Student: The target is the ribosomal silencing factor RsfS from Chloroflexota: MDSNALARWIVDLVEEKQATDIVLLDIHDQTTIADYFVIATVDNERQAQAIESDLLEKLKVEQNIRPLGIEGSQERGSGWILLDYGDVIVHLFTEEARQYYKLEELWNKANVVVKVF

The starting nanobody, numbered sequentially, is: QVQLQESGGGLVQAGGSLRLSCAASGRTISTYAMGWYRQAPGKEREFVATIGWSGLAYYADSVKGRFTISRDNAKNTVYLQMNSLKPEDTAVYYCAAGSGAPAPILLYLAEEVDYWGQGTQVTVSS

Predicted structure:
């Protein structure tokens, strides 16, 4: 699965799981960290953990894809879970954390590929 | 407040190795993303490496495969193992911390650094 297809697949999954304000950013011209960021808002830590678990299970079972790393999953109250799938990095934020960190503004020259409200 | 003190710099021949340490005080670093930057004379401070709470690390392209960032939360210390050093690696190396952020990706940008160390000089002779 190429990185665009993986990124769009992840957008669809997080939307199905009721995440909101979903943005797909194409960052491949900005950095070598990844090709895409998927950024989404979740209501609370339980929803974030449910989405994390679903991503891990479905990508493993359906595509044989595992992340290179995860940050924020075990830390209570952070409001931010990061899953690094190599070419695609997934960012799950509570609304408060999303407004505080403003990750999208830091990459403001990135091409917005998808926006789901 | 977090105070950061680097050590381990010095003079080394090209192809050699050094290990930098960054001791933190004032607060535990277990809830901080940590990183290393460097600044050569006449140049802007540039990103070298960052590491998150759980150990996920990112590197500048110029050091990938040669440098390794690590952390020891019990010792409140961050390390930079530098192998296969080149004269181009000559710089003052700074430890960096981002307050309360789990994601190392924020420290890719210098303006997101909340705390800087004093710096340690690394000189690589040809």
């Amino acid at each position: 699965m190429d990185s665009n297809a993986l990124a769009r697949w992840i957008v669809d999954l997080v939307e199905e799981k009721q995440a909101t304000d979903i943005v797909l950013l194409d960052i491949h011209d900005q950095t070598t960290i990844a090709d895409y960021f998927v950024i989404a808002t979740v209501d609370n830590e339980r929803q974030a953990q449910a989405i994390e678990s679903d991503l891990l299970e479905k990508l493993k079972v359906e595509q044989n894809i595992r992340p290179l790393g995860i940050e924020g999953s075990q830390e209570r109250g952070s409001g931010w879970i990061l899953l690094d799938y190599g070419d695609v990095i997934v960012h799950l934020f509570t609304e408060e954390a999303r407004q505080y960190y403003k990750l999208e503004e830091l990459w403001n020259k990135a091409n917005v590929v998808v926006k789901v409200f | 407040q977090v105070q950061l003190q680097e050590s381990g710099g010095g003079l080394v021949q090209a192809g050699g190795s050094l290990r930098l340490s960054c001791a933190a005080s004032g607060r535990t670093i277990s809830t901080y993303a940590m990183g290393w930057y460097r600044q050569a004379p006449g140049k802007e401070r540039e990103f070298v490496a960052t590491i998150g709470w759980s150990g996920l690390a990112y590197y500048a392209d110029s050091v990938k495969g040669r440098f390794t960032i690590s952390r020891d939360n019990a010792k409140n210390t961050v390390y930079l193992q530098m192998n296969s050093l080149k004269p181009e690696d000559t710089a003052v190396y700074y430890c960096a911390a981002g307050s309360g952020a789990p994601a190392p990706i924020l420290l890719y940008l210098a303006e997101e650094v909340d705390y800087w160390g004093q710096g340690t000089q690394v000189t690589v002779s040809s």

All structures and outcomes here are computed predictions, untested by experiment.

What does A101G/L109V do to the binder?

Tutor: It is predicted to be tolerated, with no real gain, so the starting design remains the parent. Binder A101 rests against target Y101, and binder L109 against target L106. The smaller replacements all but lose those contacts, which leaves the neutral result unexplained.

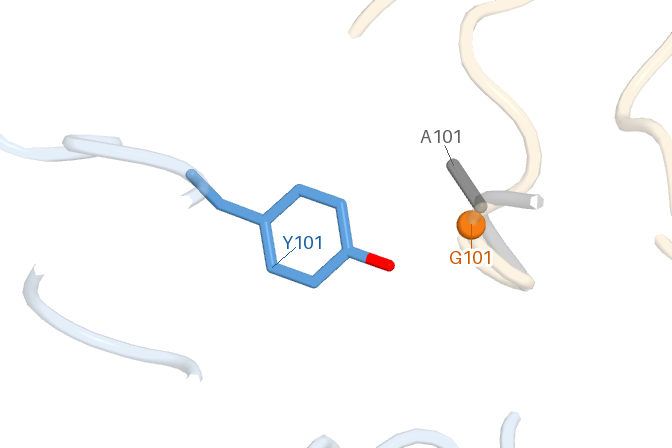
Binder A101G beside target Y101, with the old side chain gray, the new one orange and the target blue. In every panel, a dashed line is a polar contact in that particular model; the discussion ignores those that don't recur across predictions.

Student: What about G52T/G55A/L106D?

Tutor: The calculation strongly disfavors it and finds no reliable binding arrangement. Binder L106 lies against target W80 and Y101, an aromatic surface probably unsuited to aspartate. Replacing the glycines may also disturb CDR2, where the G55 backbone hydrogen-bonds to target E71.

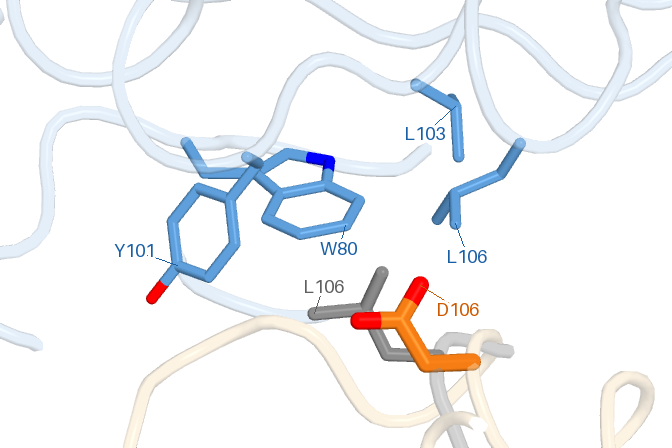
Binder L106D with target W80, Y101, L103 and L106.

Student: And S54G/Y108L/E112G?

Tutor: This is predicted to boost binding and becomes the parent. Binder L108 keeps the tyrosine's contact with target I33 and adds target W107. G54 retains the backbone bond to target E71, while G112 largely releases target L106. Despite some losses elsewhere, binder I105 gains target L82 and H91, and binder L109 also reaches W107, suggesting a better hydrophobic fit.

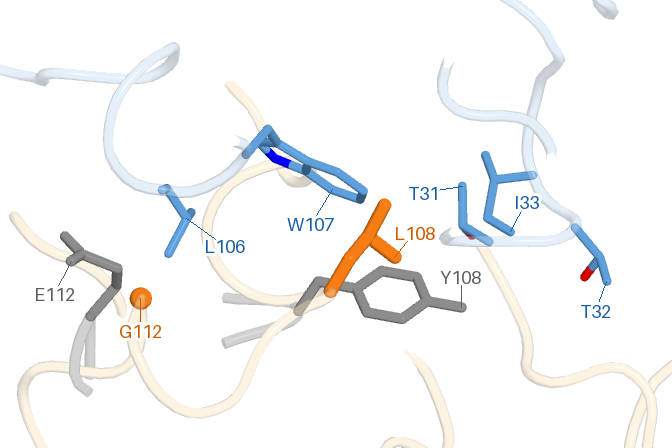
Binder Y108L/E112G with target I33, L106 and W107.

Student: How does G52R/L106Y/L108Y/L109E fare?

Tutor: It is predicted to be very damaging, leaving no credible complex. The parent's leucines cover target W80, I33, L106 and W107. Bulkier rings and a charge may fit that nonpolar surface poorly, though G52R could also be responsible.

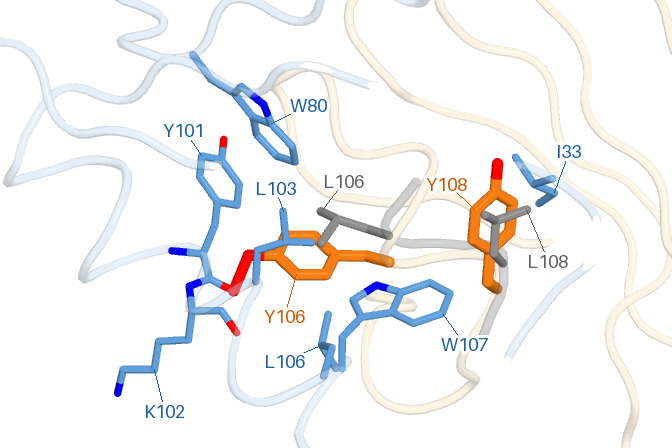
Binder L106Y/L108Y with target I33, W80, L106 and W107.

Student: What happens with S30E/P102K/A103W?

Tutor: Predicted binding diminishes sharply. Binder P102 nestles against target G72, S78 and W80, whereas lysine finds no lasting partner. Binder position 30 also loses its backbone bond to target R76. The new tryptophan spans target E71, G72 and W80, apparently without compensating.

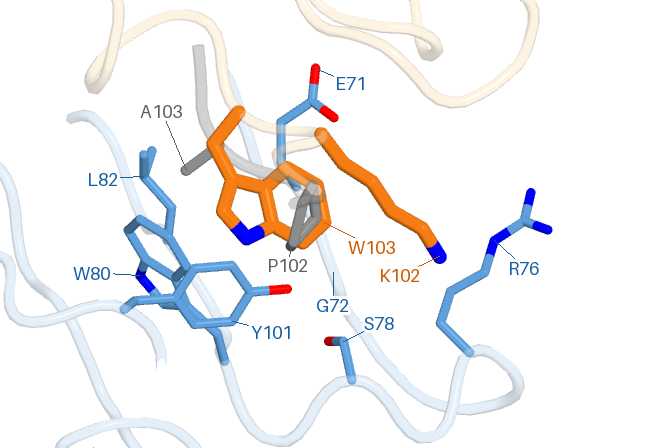
Binder P102K/A103W with target E71, G72, S78 and W80.

Student: And G52S/L56V/Y58K/S99Y?

Tutor: It is heavily disfavored by the calculation. Binder S52 gains a hydrogen bond to target E71, and K58 a salt bridge to target D84. However, binder positions 54 to 56 all lose their backbone bonds to E71, which may matter more than the additions.

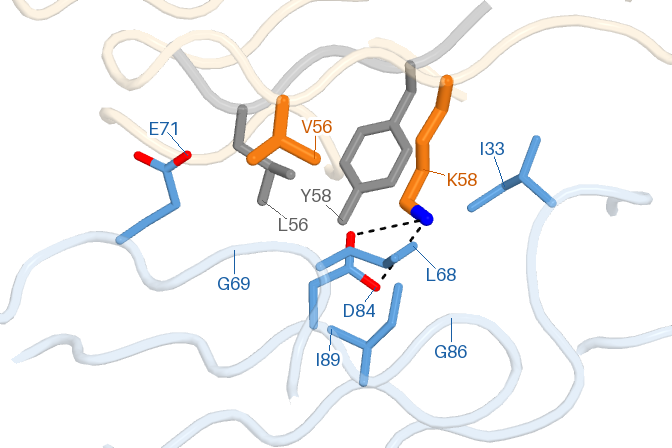
Binder L56V/Y58K with target I33, G69, E71 and D84.

Student: What does Y58K/P102H/L109D do?

Tutor: It is predicted to diminish binding greatly, and no dependable complex emerges. The binder gives up a tyrosine bonded to target D84 and a proline against target W80. Aspartate also replaces a leucine touching target L106 and W107, where burying a charge is probably costly.

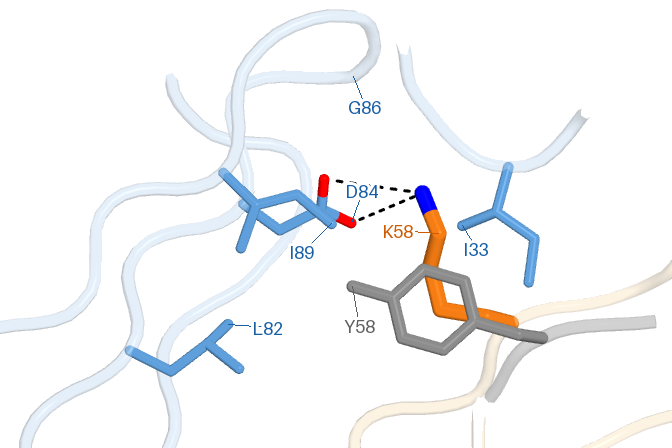
Binder Y58K with target I33, D84 and I89.

Student: How about G52K/L108F/G112S?

Tutor: The calculation strongly disfavors it and cannot place the binder with confidence. Binder G52 only grazes target E71, but there may be little room for lysine. Phenylalanine might also fit target I33 and W107 less well than leucine does.

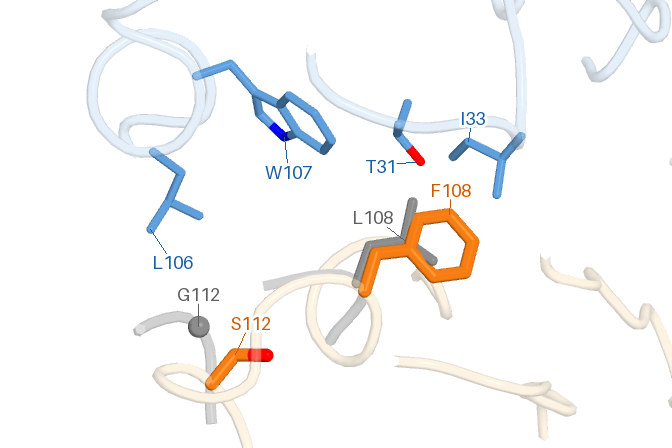
Binder L108F/G112S with target I33, L106 and W107.

Student: What does A101G/L109V do on the current parent?

Tutor: Here it is predicted to be advantageous, and it is carried forward. Binder G101 mostly gives up alanine's contacts with target W80 and Y101, but V109 holds target L106 and W107, as leucine does. In the starting background this valine has no steady partner, so the intervening mutations may position it differently. The contacts alone don't explain the gain.

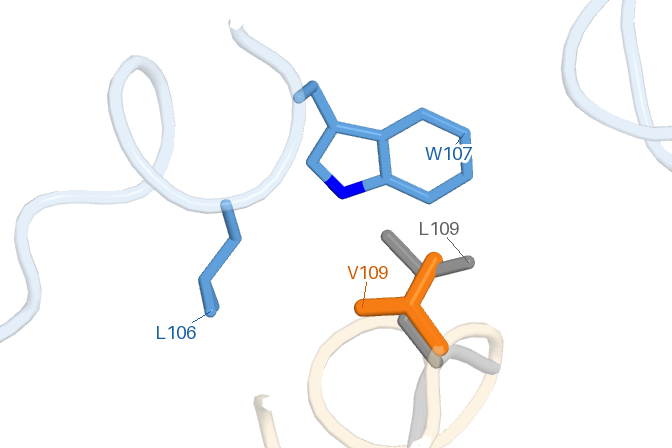
Binder L109V with target L106 and W107.

Student: And W53E/S99E?

Tutor: That pair is predicted to diminish binding. Binder W53 leans on target S78, while E53 merely brushes target E71 and Q74. Binder E99 finds no stable contact, and binder P102 slips off target W80. The lost packing is a plausible cause.

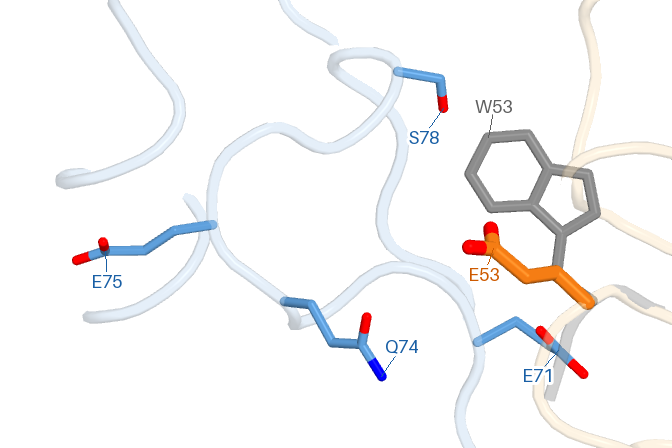
Binder W53E with target E71, Q74 and S78.

Student: What comes of S99Y/P102F/V109I?

Tutor: The calculation disfavors it, for reasons the contacts leave unclear. Binder F102 keeps proline's contacts with target G72 and W80 and adds E71, I109 keeps valine's partners, and Y99 hardly engages. Binder W53 does lose target S78.

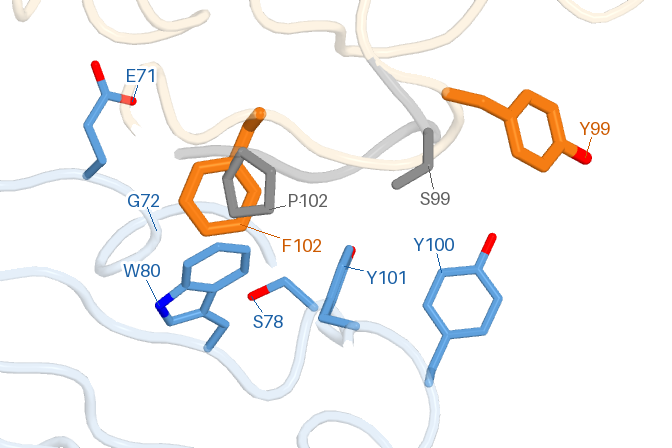
Binder S99Y/P102F with target E71, G72, W80 and Y100.

Student: And G52K/Y59L/P102R/L108T?

Tutor: Severe damage is predicted, with no convincing bound structure. Long, charged side chains replace the binder's compact G52 and P102, and threonine offers target I33 and W107 less nonpolar surface than leucine. Any of these could contribute.

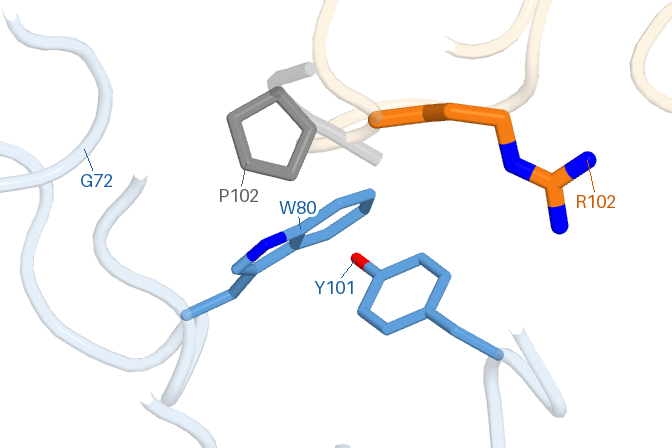
Binder P102R with target G72, W80 and Y101.

Student: How does S99E/A103G/P104G fare?

Tutor: It is favored by the calculation and becomes the parent. Binder E99 now hydrogen-bonds to target Y100, which serine only skims. Binder position 103 trades packing against target W80 for a backbone bond to E71, and binder P102 gains target E71 and L82. G104 makes no steady contact, but the glycines may let CDR3 settle more closely.

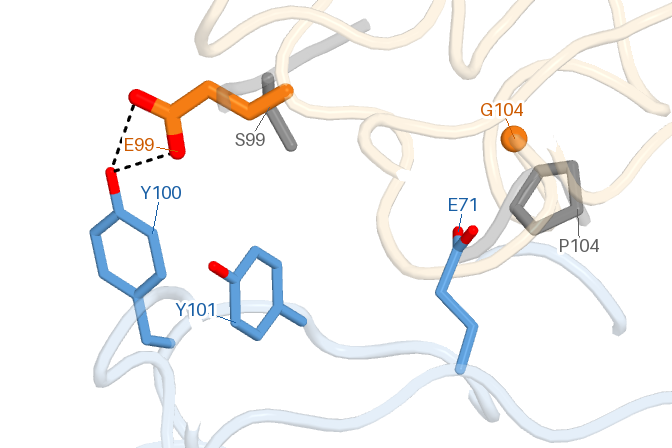
Binder S99E/P104G with target E71, Y100 and Y101.

Student: What about T31D/W53E/G98V/A110P?

Tutor: This design is predicted to boost binding, so it is the new parent. Binder positions 31, 98 and 110 have no lasting target contact before or after, position 53 loses target R76, and binder E99 loses target Y100. The contacts don't explain the gain; an effect on loop shape is one possibility.

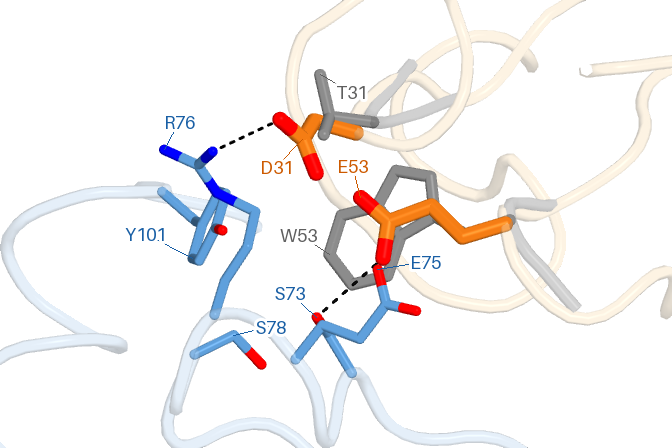
Binder T31D/W53E with target E75, R76 and S78.

Student: And D31F/Y58L/V109M/E111Y?

Tutor: It is predicted to be highly damaging. Binder L58 still touches target I33 but loses D84 and I89, and it has no hydroxyl for hydrogen bonding. Binder M109 keeps target W107 but leaves target L106. New packing there by binder Y111 apparently cannot make up the difference.

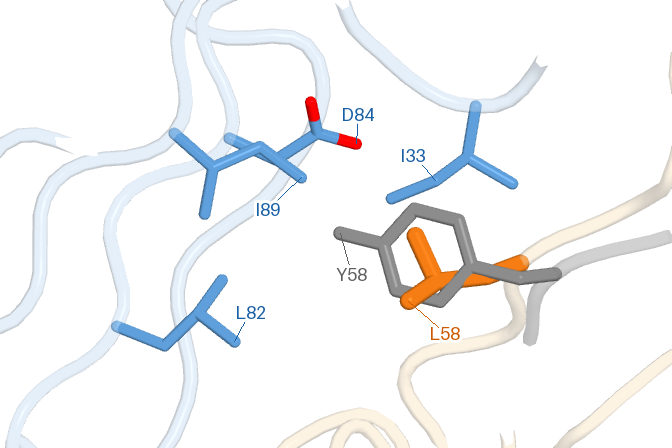
Binder Y58L with target I33, D84 and I89.

Student: What does G54R/L56I/G103E/G112A do?

Tutor: Predicted binding falls steeply, and the binder has no reliable placement. In the parent, G54, L56 and G103 all bond to target E71 through their backbones. Larger or differently branched side chains may distort that arrangement, and glutamate at binder position 103 could repel E71.

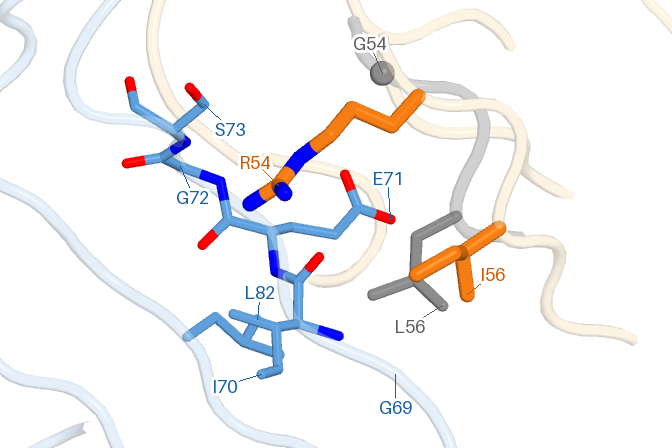
Binder G54R/L56I with target G69, E71 and G72.

Student: And Y58K/I105V/L106V/L108F?

Tutor: The calculation strongly disfavors it. The binder shifts, with V106 taking over target F37, W80 and H91 from position 105. Binder F108 loses target I33 and W107, and binder G103 loses its bond to target E71. A salt bridge from K58 to target D84 does not rescue the design.

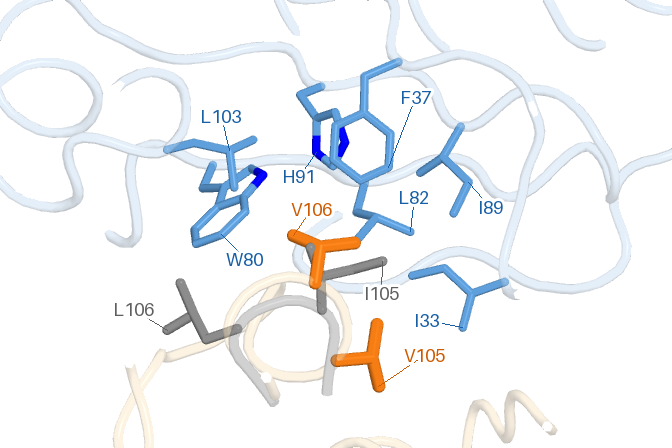
Binder I105V/L106V, with the old binder laid onto the new pose, beside target F37, W80, L82 and H91.

Student: Which design is best overall?

Tutor: The one combining T31D/W53E/S54G/G98V/S99E/A101G/A103G/P104G/Y108L/L109V/A110P/E112G. The calculation favors it far above the start and models its interface confidently. Its sequence is: QVQLQESGGGLVQAGGSLRLSCAASGRTISDYAMGWYRQAPGKEREFVATIGEGGLAYYADSVKGRFTISRDNAKNTVYLQMNSLKPEDTAVYYCAAVEGGPGGILLLVPEGVDYWGQGTQVTVSS

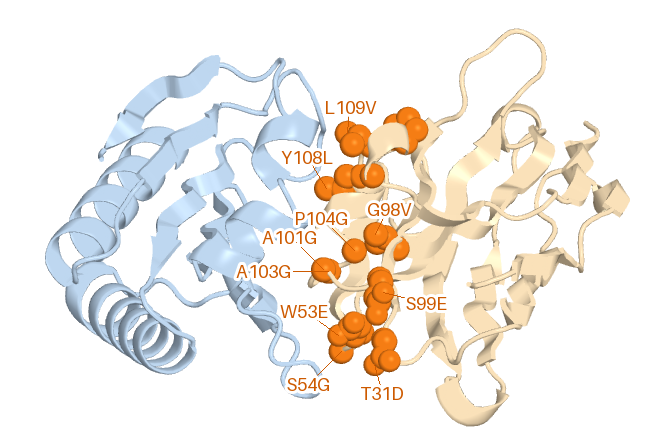
The final complex, with the target pale blue, the binder pale orange and side chains that differ from the start as orange spheres.

Student: What does this target want from a binder?

Tutor: The predictions favor backbone hydrogen bonds to target E71 from binder G54, G55, L56 and G103. They also favor tyrosine at binder position 58, bonding to target D84 while packing against I33 and I89. From the binder's framework, F47 meets target I33 and D61 bonds to target T32.

In CDR3, they favor nonpolar, nonaromatic side chains: P102 against target E71, W80 and L82; I105 against target F37, W80, L82 and H91; L106 against target W80, Y101 and L106; L108 against target I33 and W107; and V109 against target L106 and W107.

They disfavor every design that replaces binder G52, Y58 or P102, or puts a charge at binder position 106 or 109. Those mutations always come with others, so their individual costs remain uncertain.